Mutating a nanobody against a tetratricopeptide repeat protein

The target was a tetratricopeptide repeat protein from Planctomycetaceae, possibly a single domain of a larger chain. The binding site lay mostly on its helices, which presented Tyr8, Ile39, Ser42, Val46, Phe73, Thr76, Gln77 and Val80, with the acidic Glu68 and Asp71 in a connecting loop. The binder was a nanobody of 118 residues. No binding measurements enter this account, and every structure and outcome is a computed prediction.

Target sequence: MAAEDQIYDEALKLKEAGDIEAAVAKWFEGIELNPNHAITHSALAVHLHRLGRKEEAVKHAKRVTEIEPNDAFSFTQLSVICQRCGLIPEAEEAMARAHMISGHRH

Starting nanobody: QVQLVESGGGLVQAGGSLRLSCVVSGSISSNVNYGWYRQAPGKQRELVAAILASGFLYYVDSVKGRFTISKDNAKKTVYLQMNSLKPEDTADYFCNLYLSGPRYLDVWGQGTQVTVSS

This is the structural model for those sequences.
């Protein structure tokens, strides 16, 4: 298990214990270690939004789509975060991208 | 080798309920995203619900309040509880597992048919 995966799991335990601020701080330690750790950016997007830090949440959700441009889930998450933050054109663009990726035949 | 097997589809009357299961075989990490997709005849495949490794939940608007995605890590199973079913929910339902990074995975099940009669 890579070190950033261990840090991610530690942050999850803090979140499950109800300490969202500590979980976020721990996830930031994880991206310092690996700036391309997609799941950590995904967790930061969710929990920063939960803490009212909307601009940061959108930034991390965008980062996930940059790391994983073929993951329809990354664009789905970006769409929802943008929508919750009132960024409607951005939300629509992200959802259209997610549909394009998921609609591609195998 | 990771495989997904869906079950729980069938024929049900409008207003009824079904629970779909997606059993994961093989070794997987905790950083996996799961989605339930559906495809009706003549339509594009659409994401119905997702549960991301981060805990993020997504539902398409047409199923909000009626469908619930969940997972049981001990059983390596992802569920879709479908309540208050409507004829427009009729489709093939597919489970998808996505893992990014050097251990990239994009695995689909073969699907389970849900038919909702009016």
């Amino acid at each position: 298990m890579a070190a950033e995966d261990q840090i991610y799991d530690e942050a999850l335990k803090l979140k499950e214990a109800g300490d969202i601020e500590a979980a976020v701080a721990k996830w930031f330690e994880g991206i310092e270690l690996n700036p391309n750790h997609a799941i950590t950016h995904s967790a930061l997007a969710v929990h920063l939004h939960r803490l009212g830090r909307k601009e940061e949440a959108v930034k991390h959700a965008k980062r996930v789509t940059e790391i994983e441009p073929n993951d329809a889930f990354s664009f789905t998450q970006l769409s929802v975060i943008c929508q919750r933050c009132g960024l409607i054109p951005e939300a629509e663009e992200a959802m259209a991208r997610a549909h394009m990726i998921s609609g591609h035949r195998h | 080798q990771v495989q997904l097997v869906e079950s729980g589809g069938g024929l049900v009357q409008a207003g009824g309920s079904l629970r779909l299961s997606c059993v994961v075989s093989g070794s997987i990490s905790s950083n996996v995203n799961y989605g339930w997709y559906r495809q009706a005849p003549g339509k594009q495949r659409e994401l119905v619900a997702a549960i991301l490794a981060s805990g993020f939940l997504y539902y398409v608007d047409s199923v909000k309040g009626r469908f619930t995605i969940s997972k049981d890590n001990a059983k390596k199973t992802v569920y879709l509880q479908m309540n208050s079913l409507k004829p427009e929910d009729t489709a093939d339902y597919f489970c998808n597992l996505y893992l990014s990074g050097p251990r990239y995975l994009d695995v689909w099940g073969q699907g389970t048919q849900v038919t909702v009669s009016s």

Residues are numbered sequentially along each chain, without an antibody numbering scheme. At the start, the nanobody's three binding loops, CDR1, CDR2 and CDR3, all touched the target, as did part of its framework. Each variant was made from, and compared with, the best design so far, called the working design.

Variant 1 changed leucine 99 to arginine in CDR3 and was predicted to weaken binding. Neither side chain made a lasting contact with the target. Elsewhere, nanobody Tyr37 and Asn96 gained hydrogen bonds to target Arg105, while Tyr37 and Leu47 lost their packing against target Ser102 and Thr76. Any cost was apparently indirect, and Leu99 stayed.

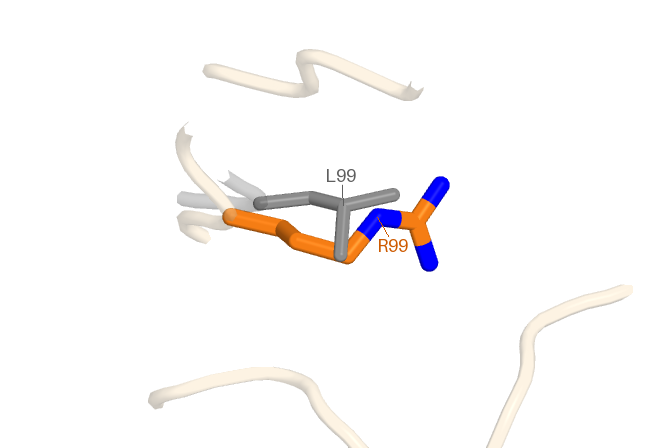
Leucine 99 to arginine, with the old side chain gray and the new one orange; target residues, blue in these close-ups, are too distant to appear here. In every panel, a dashed line is a polar contact in that particular model; the text counts only contacts that most of the models share.

Variant 2 combined asparagine 31 to leucine and glycine 35 to tyrosine in CDR1 with serine 100 to lysine in CDR3. It was far inferior by the score. Asn31 had rested on target Ile39, Gly35 had grazed target Phe73, and Ser100 had hydrogen-bonded to target Glu68. The variant could not be placed reliably on the target, and the three effects could not be separated.

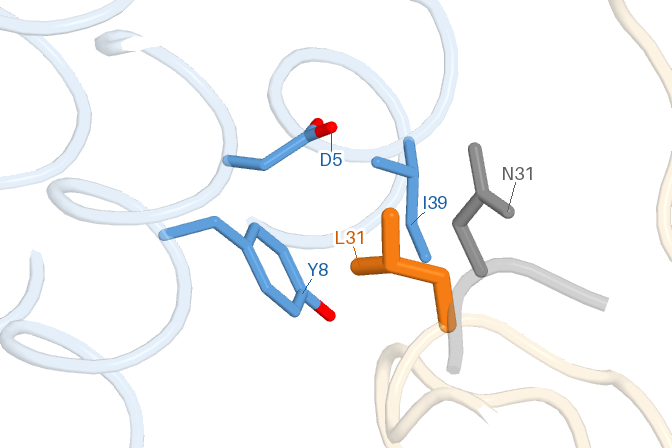
Asparagine 31 to leucine, with target Asp5, Tyr8 and Ile39.

In variant 3, leucine 52 to tryptophan and tyrosine 58 to tryptophan in CDR2 joined tyrosine 98 to leucine in CDR3. Affinity was expected to fall sharply, and no dependable complex emerged. Leu52 had packed against target Phe73 and Gln77, and Tyr58 against target Thr76, Val80 and Met95. Tyr98 had lain on target Asp71 and Phe73 and hydrogen-bonded to Glu68. The tryptophans may have crowded the helical surface, while leucine could not supply that hydrogen bond.

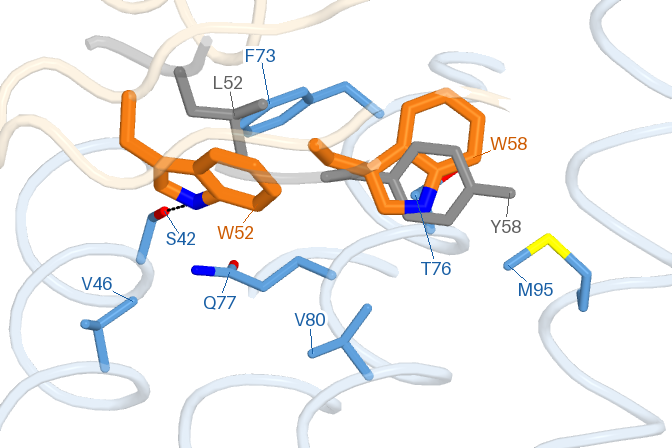
Leucine 52 to tryptophan and tyrosine 58 to tryptophan, with target residues including Phe73, Gln77, Val80 and Met95.

Variant 4, alanine 53 to tryptophan in CDR2, was predicted to be strongly deleterious. Ala53 had sat against target Ile39, with a backbone hydrogen bond to target Tyr8. With tryptophan the binding orientation became uncertain, suggesting that this snug position had no room for an indole ring.

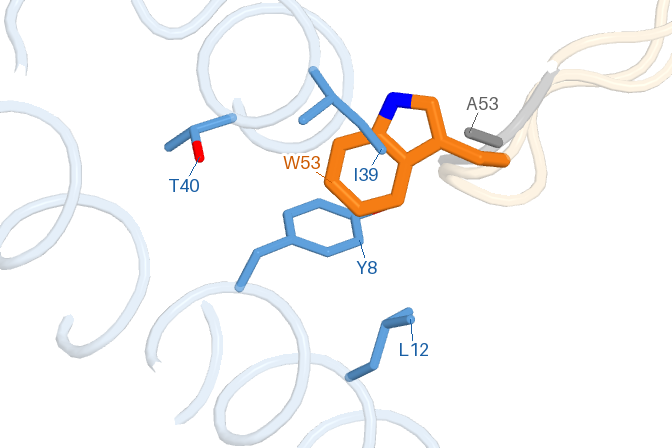
Alanine 53 to tryptophan, laid onto the earlier design's pose, with target Tyr8, Leu12, Ile39 and Thr40.

Variant 5 altered CDR3 with leucine 99 to glutamine, arginine 103 to asparagine and tyrosine 104 to glycine, and was predicted to strengthen binding. None of these positions touched the target consistently, before or after. Nanobody Asn96 gained a hydrogen bond to target Arg105, but it had also done so in variant 1, so the contacts left the gain unexplained. All three mutations entered the working design.

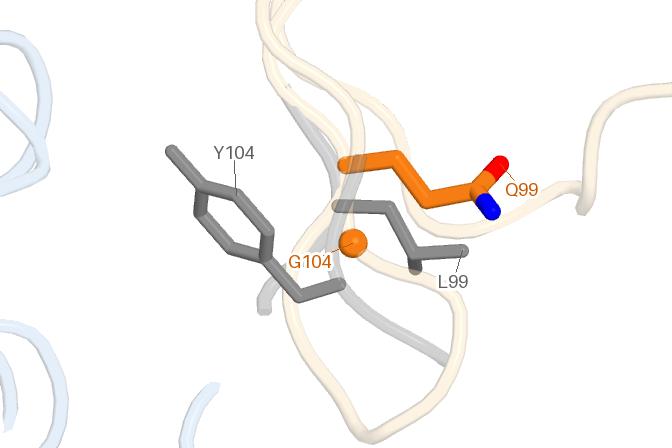
Tyrosine 104 to glycine and leucine 99 to glutamine, with no target residue near enough to draw.

Variant 6 paired glycine 35 to tyrosine with glycine 104 to tyrosine and was expected to reduce affinity greatly. Its position on the target was unresolved. Gly104 had made no regular contact, whereas Gly35 lay just beside target Phe73. Since Tyr104 had been tolerated in the starting design, position 35 was the likelier cause.

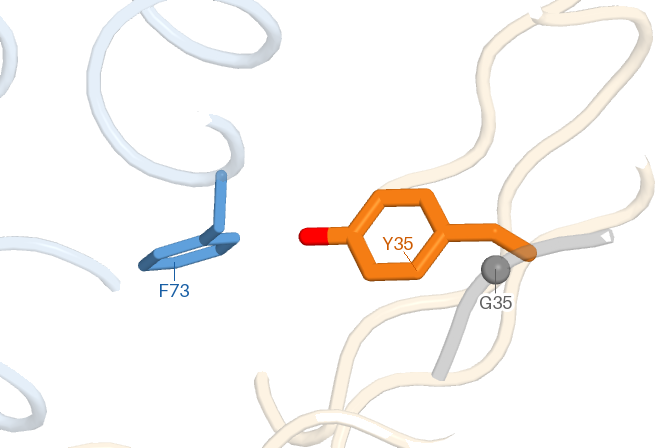
Glycine 35 to tyrosine, with target Phe73.

Leucine 52 to glycine and serine 100 to asparagine made variant 7, which was far inferior by the score and had no trustworthy binding mode. Leu52 had covered target Phe73 and Gln77, and Ser100 had leaned on target Glu68. Glycine would strip away a nonpolar contact and loosen CDR2, a plausible cause, though the asparagine may have contributed.

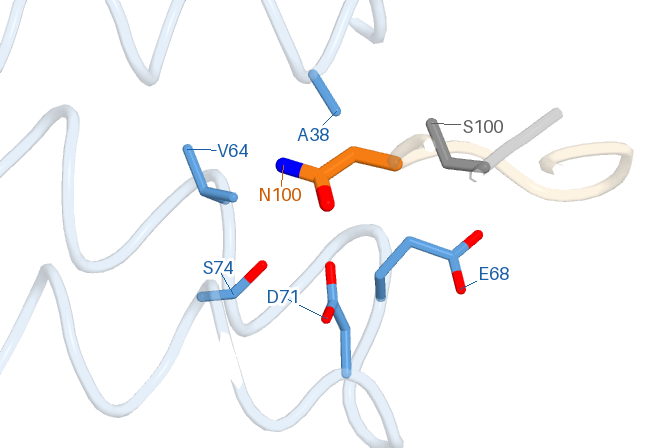
Serine 100 to asparagine, with target residues including Ala38, Val64, Glu68 and Asp71.

Variant 8 carried glycine 35 to tyrosine alone and was predicted to weaken binding severely. The light touch on target Phe73 gave way to a complex that could not be modelled with confidence. This mutation was therefore sufficient for losses like those of variants 2 and 6, probably because its ring took space that Phe73 needed.

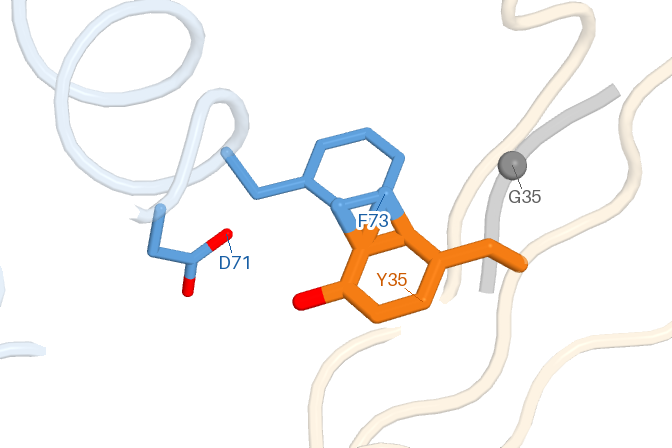
Glycine 35 to tyrosine, with target Asp71 and Phe73.

Variant 9 brought together serine 100 to lysine and glycine 104 to tyrosine, a pair predicted to be beneficial. Lys100 packed against target Glu68, as the serine had, and the restored Tyr104 just reached the same residue. A positive side chain may have suited this acidic loop, although no salt bridge appeared and neither mutation could be credited alone. Both were carried forward.

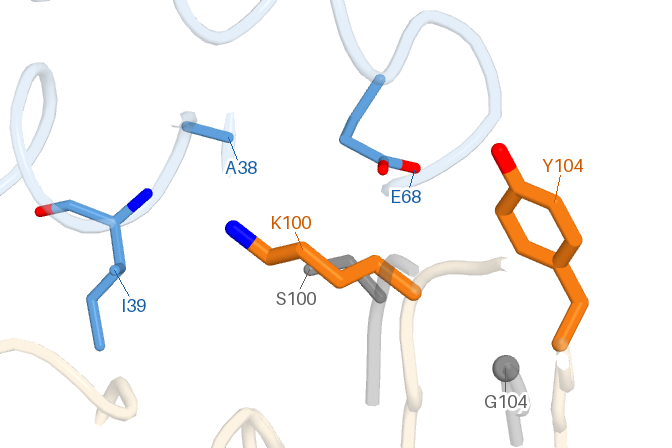
Serine 100 to lysine and glycine 104 to tyrosine, with target Ala38, Ile39 and Glu68.

Variant 10 contained asparagine 31 to leucine, glycine 35 to tyrosine and asparagine 103 to arginine. It was expected to reduce affinity markedly and gave no credible docked structure. Asn31 had contacted target Ile39, and Asn103 had stood clear of the target. Tyr35, next to target Phe73, could account for the result by itself, so little was learned about the other two mutations.

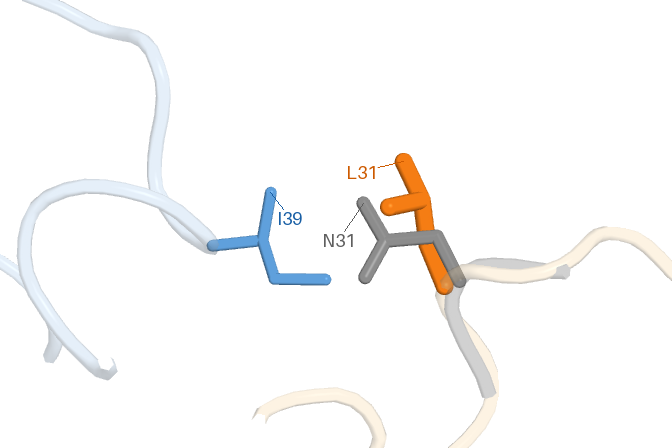
Asparagine 31 to leucine, laid onto the earlier design's pose, with target Ile39.

Variant 11 changed tyrosine 34 to phenylalanine in CDR1 and phenylalanine 56 to tyrosine in CDR2. The pair was predicted to be highly deleterious, leaving the placement of the nanobody in doubt. Tyr34 had only brushed target Phe73, while Phe56 had nestled among target Val46, Gln77 and Val80. A hydroxyl may have been costly to bury between the valines, or the one removed from position 34 may have supported the nanobody's own structure.

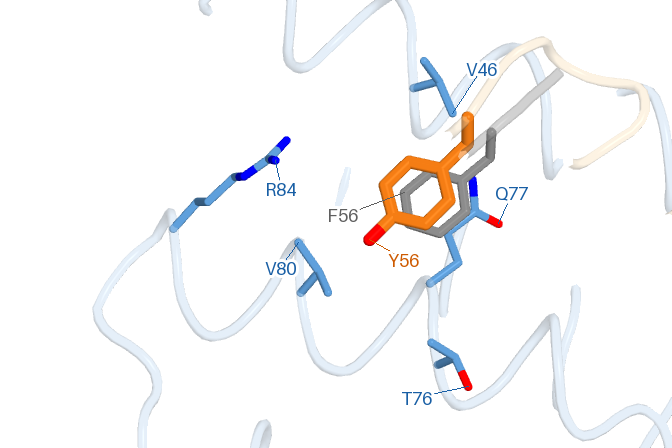
Phenylalanine 56 to tyrosine, with target Val46, Thr76, Gln77, Val80 and Arg84.

Variant 12, asparagine 31 to phenylalanine, was expected to enhance affinity. Where asparagine had reached only target Ile39, the ring also packed against target Asp5 and Tyr8, presumably burying more surface. Nanobody Lys100 now touched Ile39 and formed a salt bridge with target Glu68, and framework Trp108 met target Arg105, although Tyr98 lost its hydrogen bond to Glu68. Phe31 joined the working design.

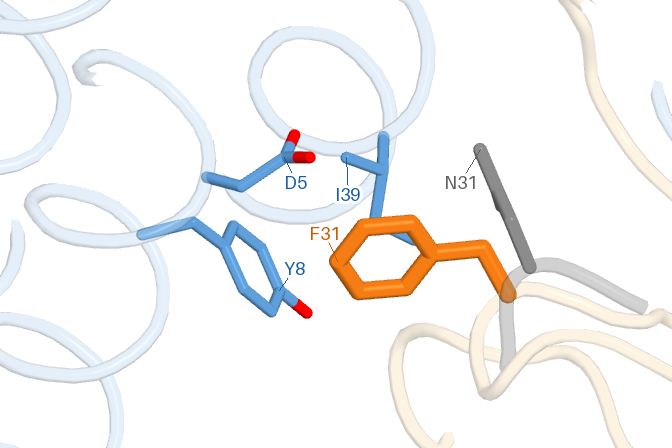
Asparagine 31 to phenylalanine, with target Asp5, Tyr8 and Ile39.

Variant 13, tyrosine 98 to asparagine, was predicted to weaken binding considerably. The tyrosine had spanned target Asn70, Asp71 and Phe73, but the shorter asparagine kept only Phe73. Hydrogen bonds from nanobody Asn33 to target Asp71 and from Ser54 to target Ser42 also vanished, and new ones to target Asp9 and His47 evidently did not compensate. The broad ring seemed to brace the interface around it.

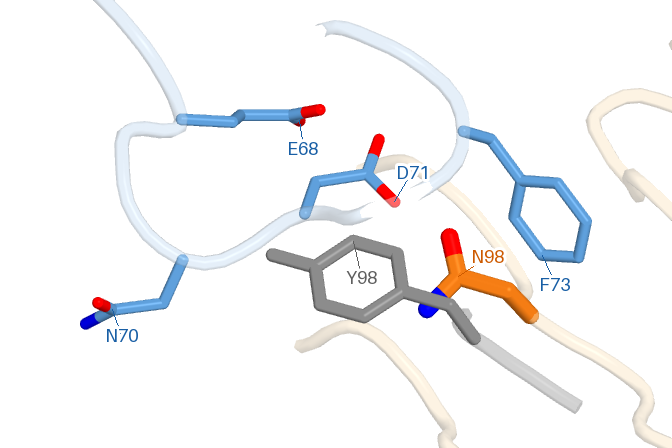
Tyrosine 98 to asparagine, with target Glu68, Asn70, Asp71 and Phe73.

Variant 14 introduced alanine 50 to leucine and phenylalanine 56 to leucine in CDR2 and was inferior by the score. Leu50 still met target Phe73, and Leu56 retained target Val46, Gln77 and Val80 while adding Ile81. However, the nanobody shifted, its Asn33 lost the bond to target Asp71, and its Tyr37 left target Phe73 and Ser102. Keeping the local contacts was apparently not enough once altered side-chain shapes moved the whole binder.

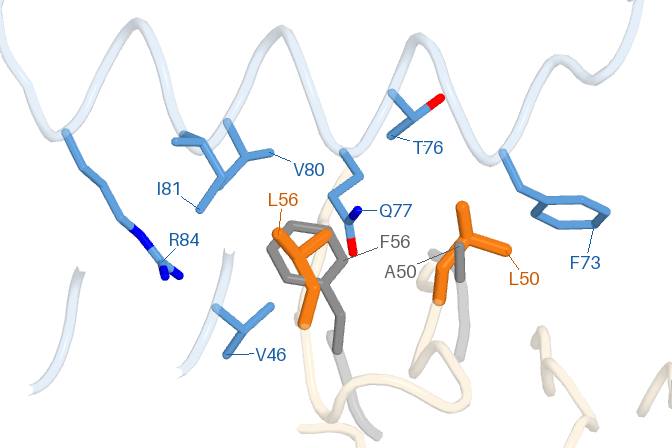
Phenylalanine 56 to leucine and alanine 50 to leucine, with target residues including Val46, Phe73, Val80 and Ile81.

In variant 15, glycine 35 to asparagine was expected to reduce affinity steeply. Asn35 pressed on target Phe73, which glycine had scarcely touched, and nanobody Leu47 reached it too. Yet nanobody Asn33 and Tyr37 both lost that ring, and Asn33 lost its bond to target Asp71. Even a modest side chain here seemed to push Phe73 from its other partners.

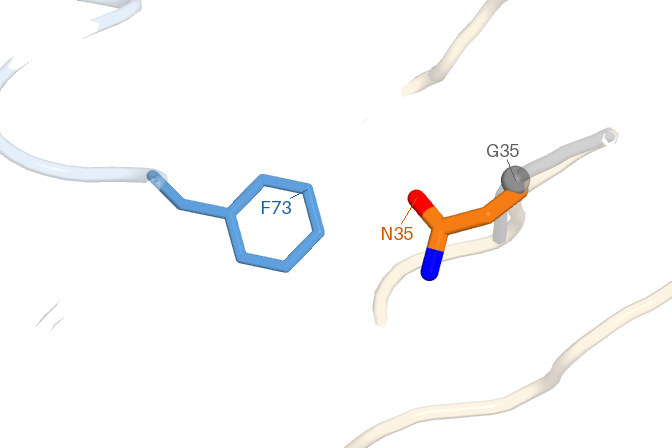
Glycine 35 to asparagine, with the old binder laid onto the new pose beside target Phe73.

Variant 16 combined phenylalanine 31 to asparagine, tyrosine 34 to phenylalanine and lysine 100 to serine, and was far inferior by the score. Position 31 gave up target Asp5 and Tyr8. Position 100 lost target Ile39 and traded its salt bridge with target Glu68 for a hydrogen bond, while nanobody Tyr104 left Glu68. Phe34 grazed target Phe73 much as before. Undoing earlier gains probably explained much of the loss, though Phe34 could not be cleared.

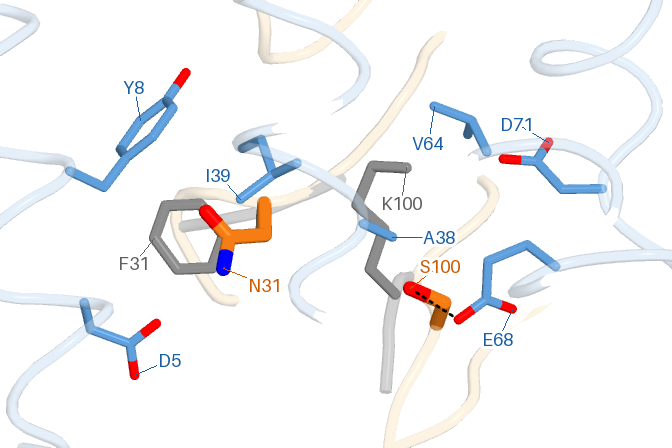
Lysine 100 to serine and phenylalanine 31 to asparagine, with target residues including Asp5, Tyr8, Ile39 and Glu68.

Variant 17, asparagine 33 to methionine in CDR1 with asparagine 96 to leucine in CDR3, was predicted to be very deleterious and yielded no reliable complex. Both asparagines had flanked target Phe73, and Asn33 had hydrogen-bonded to target Asp71. The nonpolar replacements may have left that carboxylate without a partner or fitted poorly around the ring.

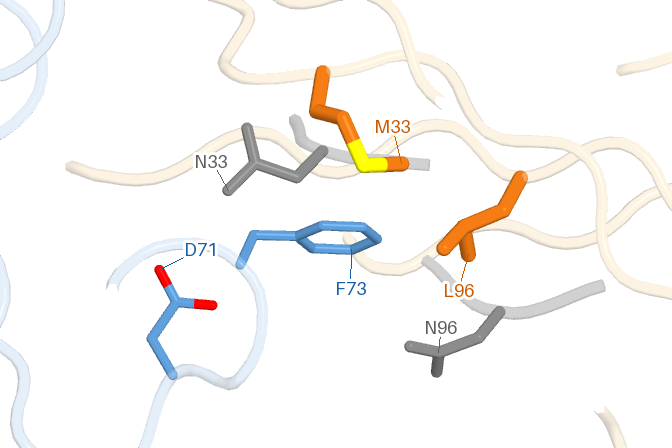
Asparagine 33 to methionine and asparagine 96 to leucine, with target Asp71 and Phe73.

The best design overall was variant 12, which differed from the start by Phe31, Gln99, Lys100 and Asn103. It was predicted to bind far better than the starting nanobody, and its interface was modelled with confidence.

Final nanobody: QVQLVESGGGLVQAGGSLRLSCVVSGSISSFVNYGWYRQAPGKQRELVAAILASGFLYYVDSVKGRFTISKDNAKKTVYLQMNSLKPEDTADYFCNLYQKGPNYLDVWGQGTQVTVSS

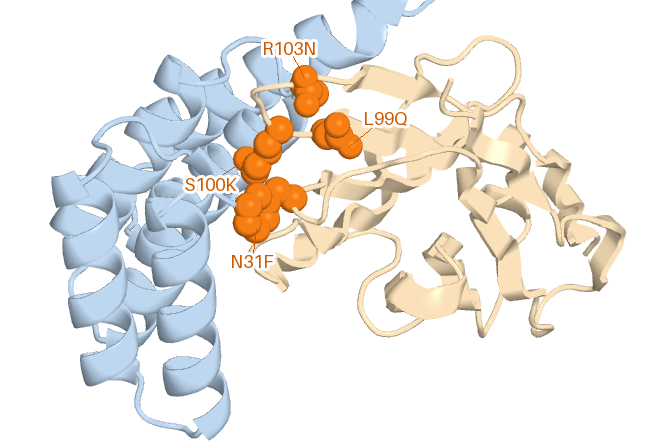
The final complex, with the target pale blue, the nanobody pale orange and the side chains that differ from the start as orange spheres.

The predictions favored a binder that closely surrounded target Phe73, using Asn33, Tyr37, Ala50, Leu52, Asn96 and the broad ring of Tyr98, with glycine at position 35 to leave room. Nanobody Phe56 and Tyr58 covered the largely nonpolar patch around target Val46, Val80 and Met95, and an aromatic ring at position 31 suited target Tyr8 and Ile39. The favored design also paired polar groups, with nanobody Asn33 to target Asp71, Ser54 to target Ser42, Lys100 to target Glu68 and Asp106 to target Arg105.

The predictions argued against tyrosine or asparagine at nanobody position 35, tryptophan at 53, arginine at 99 and shortening Tyr98 to asparagine. Changes at positions 33, 34, 50, 52, 56, 58 and 96 were also disfavored, though they were tested only in combinations. Added bulk was rewarded at position 31, where the ring could reach more of the target, and penalized where the fit already appeared close.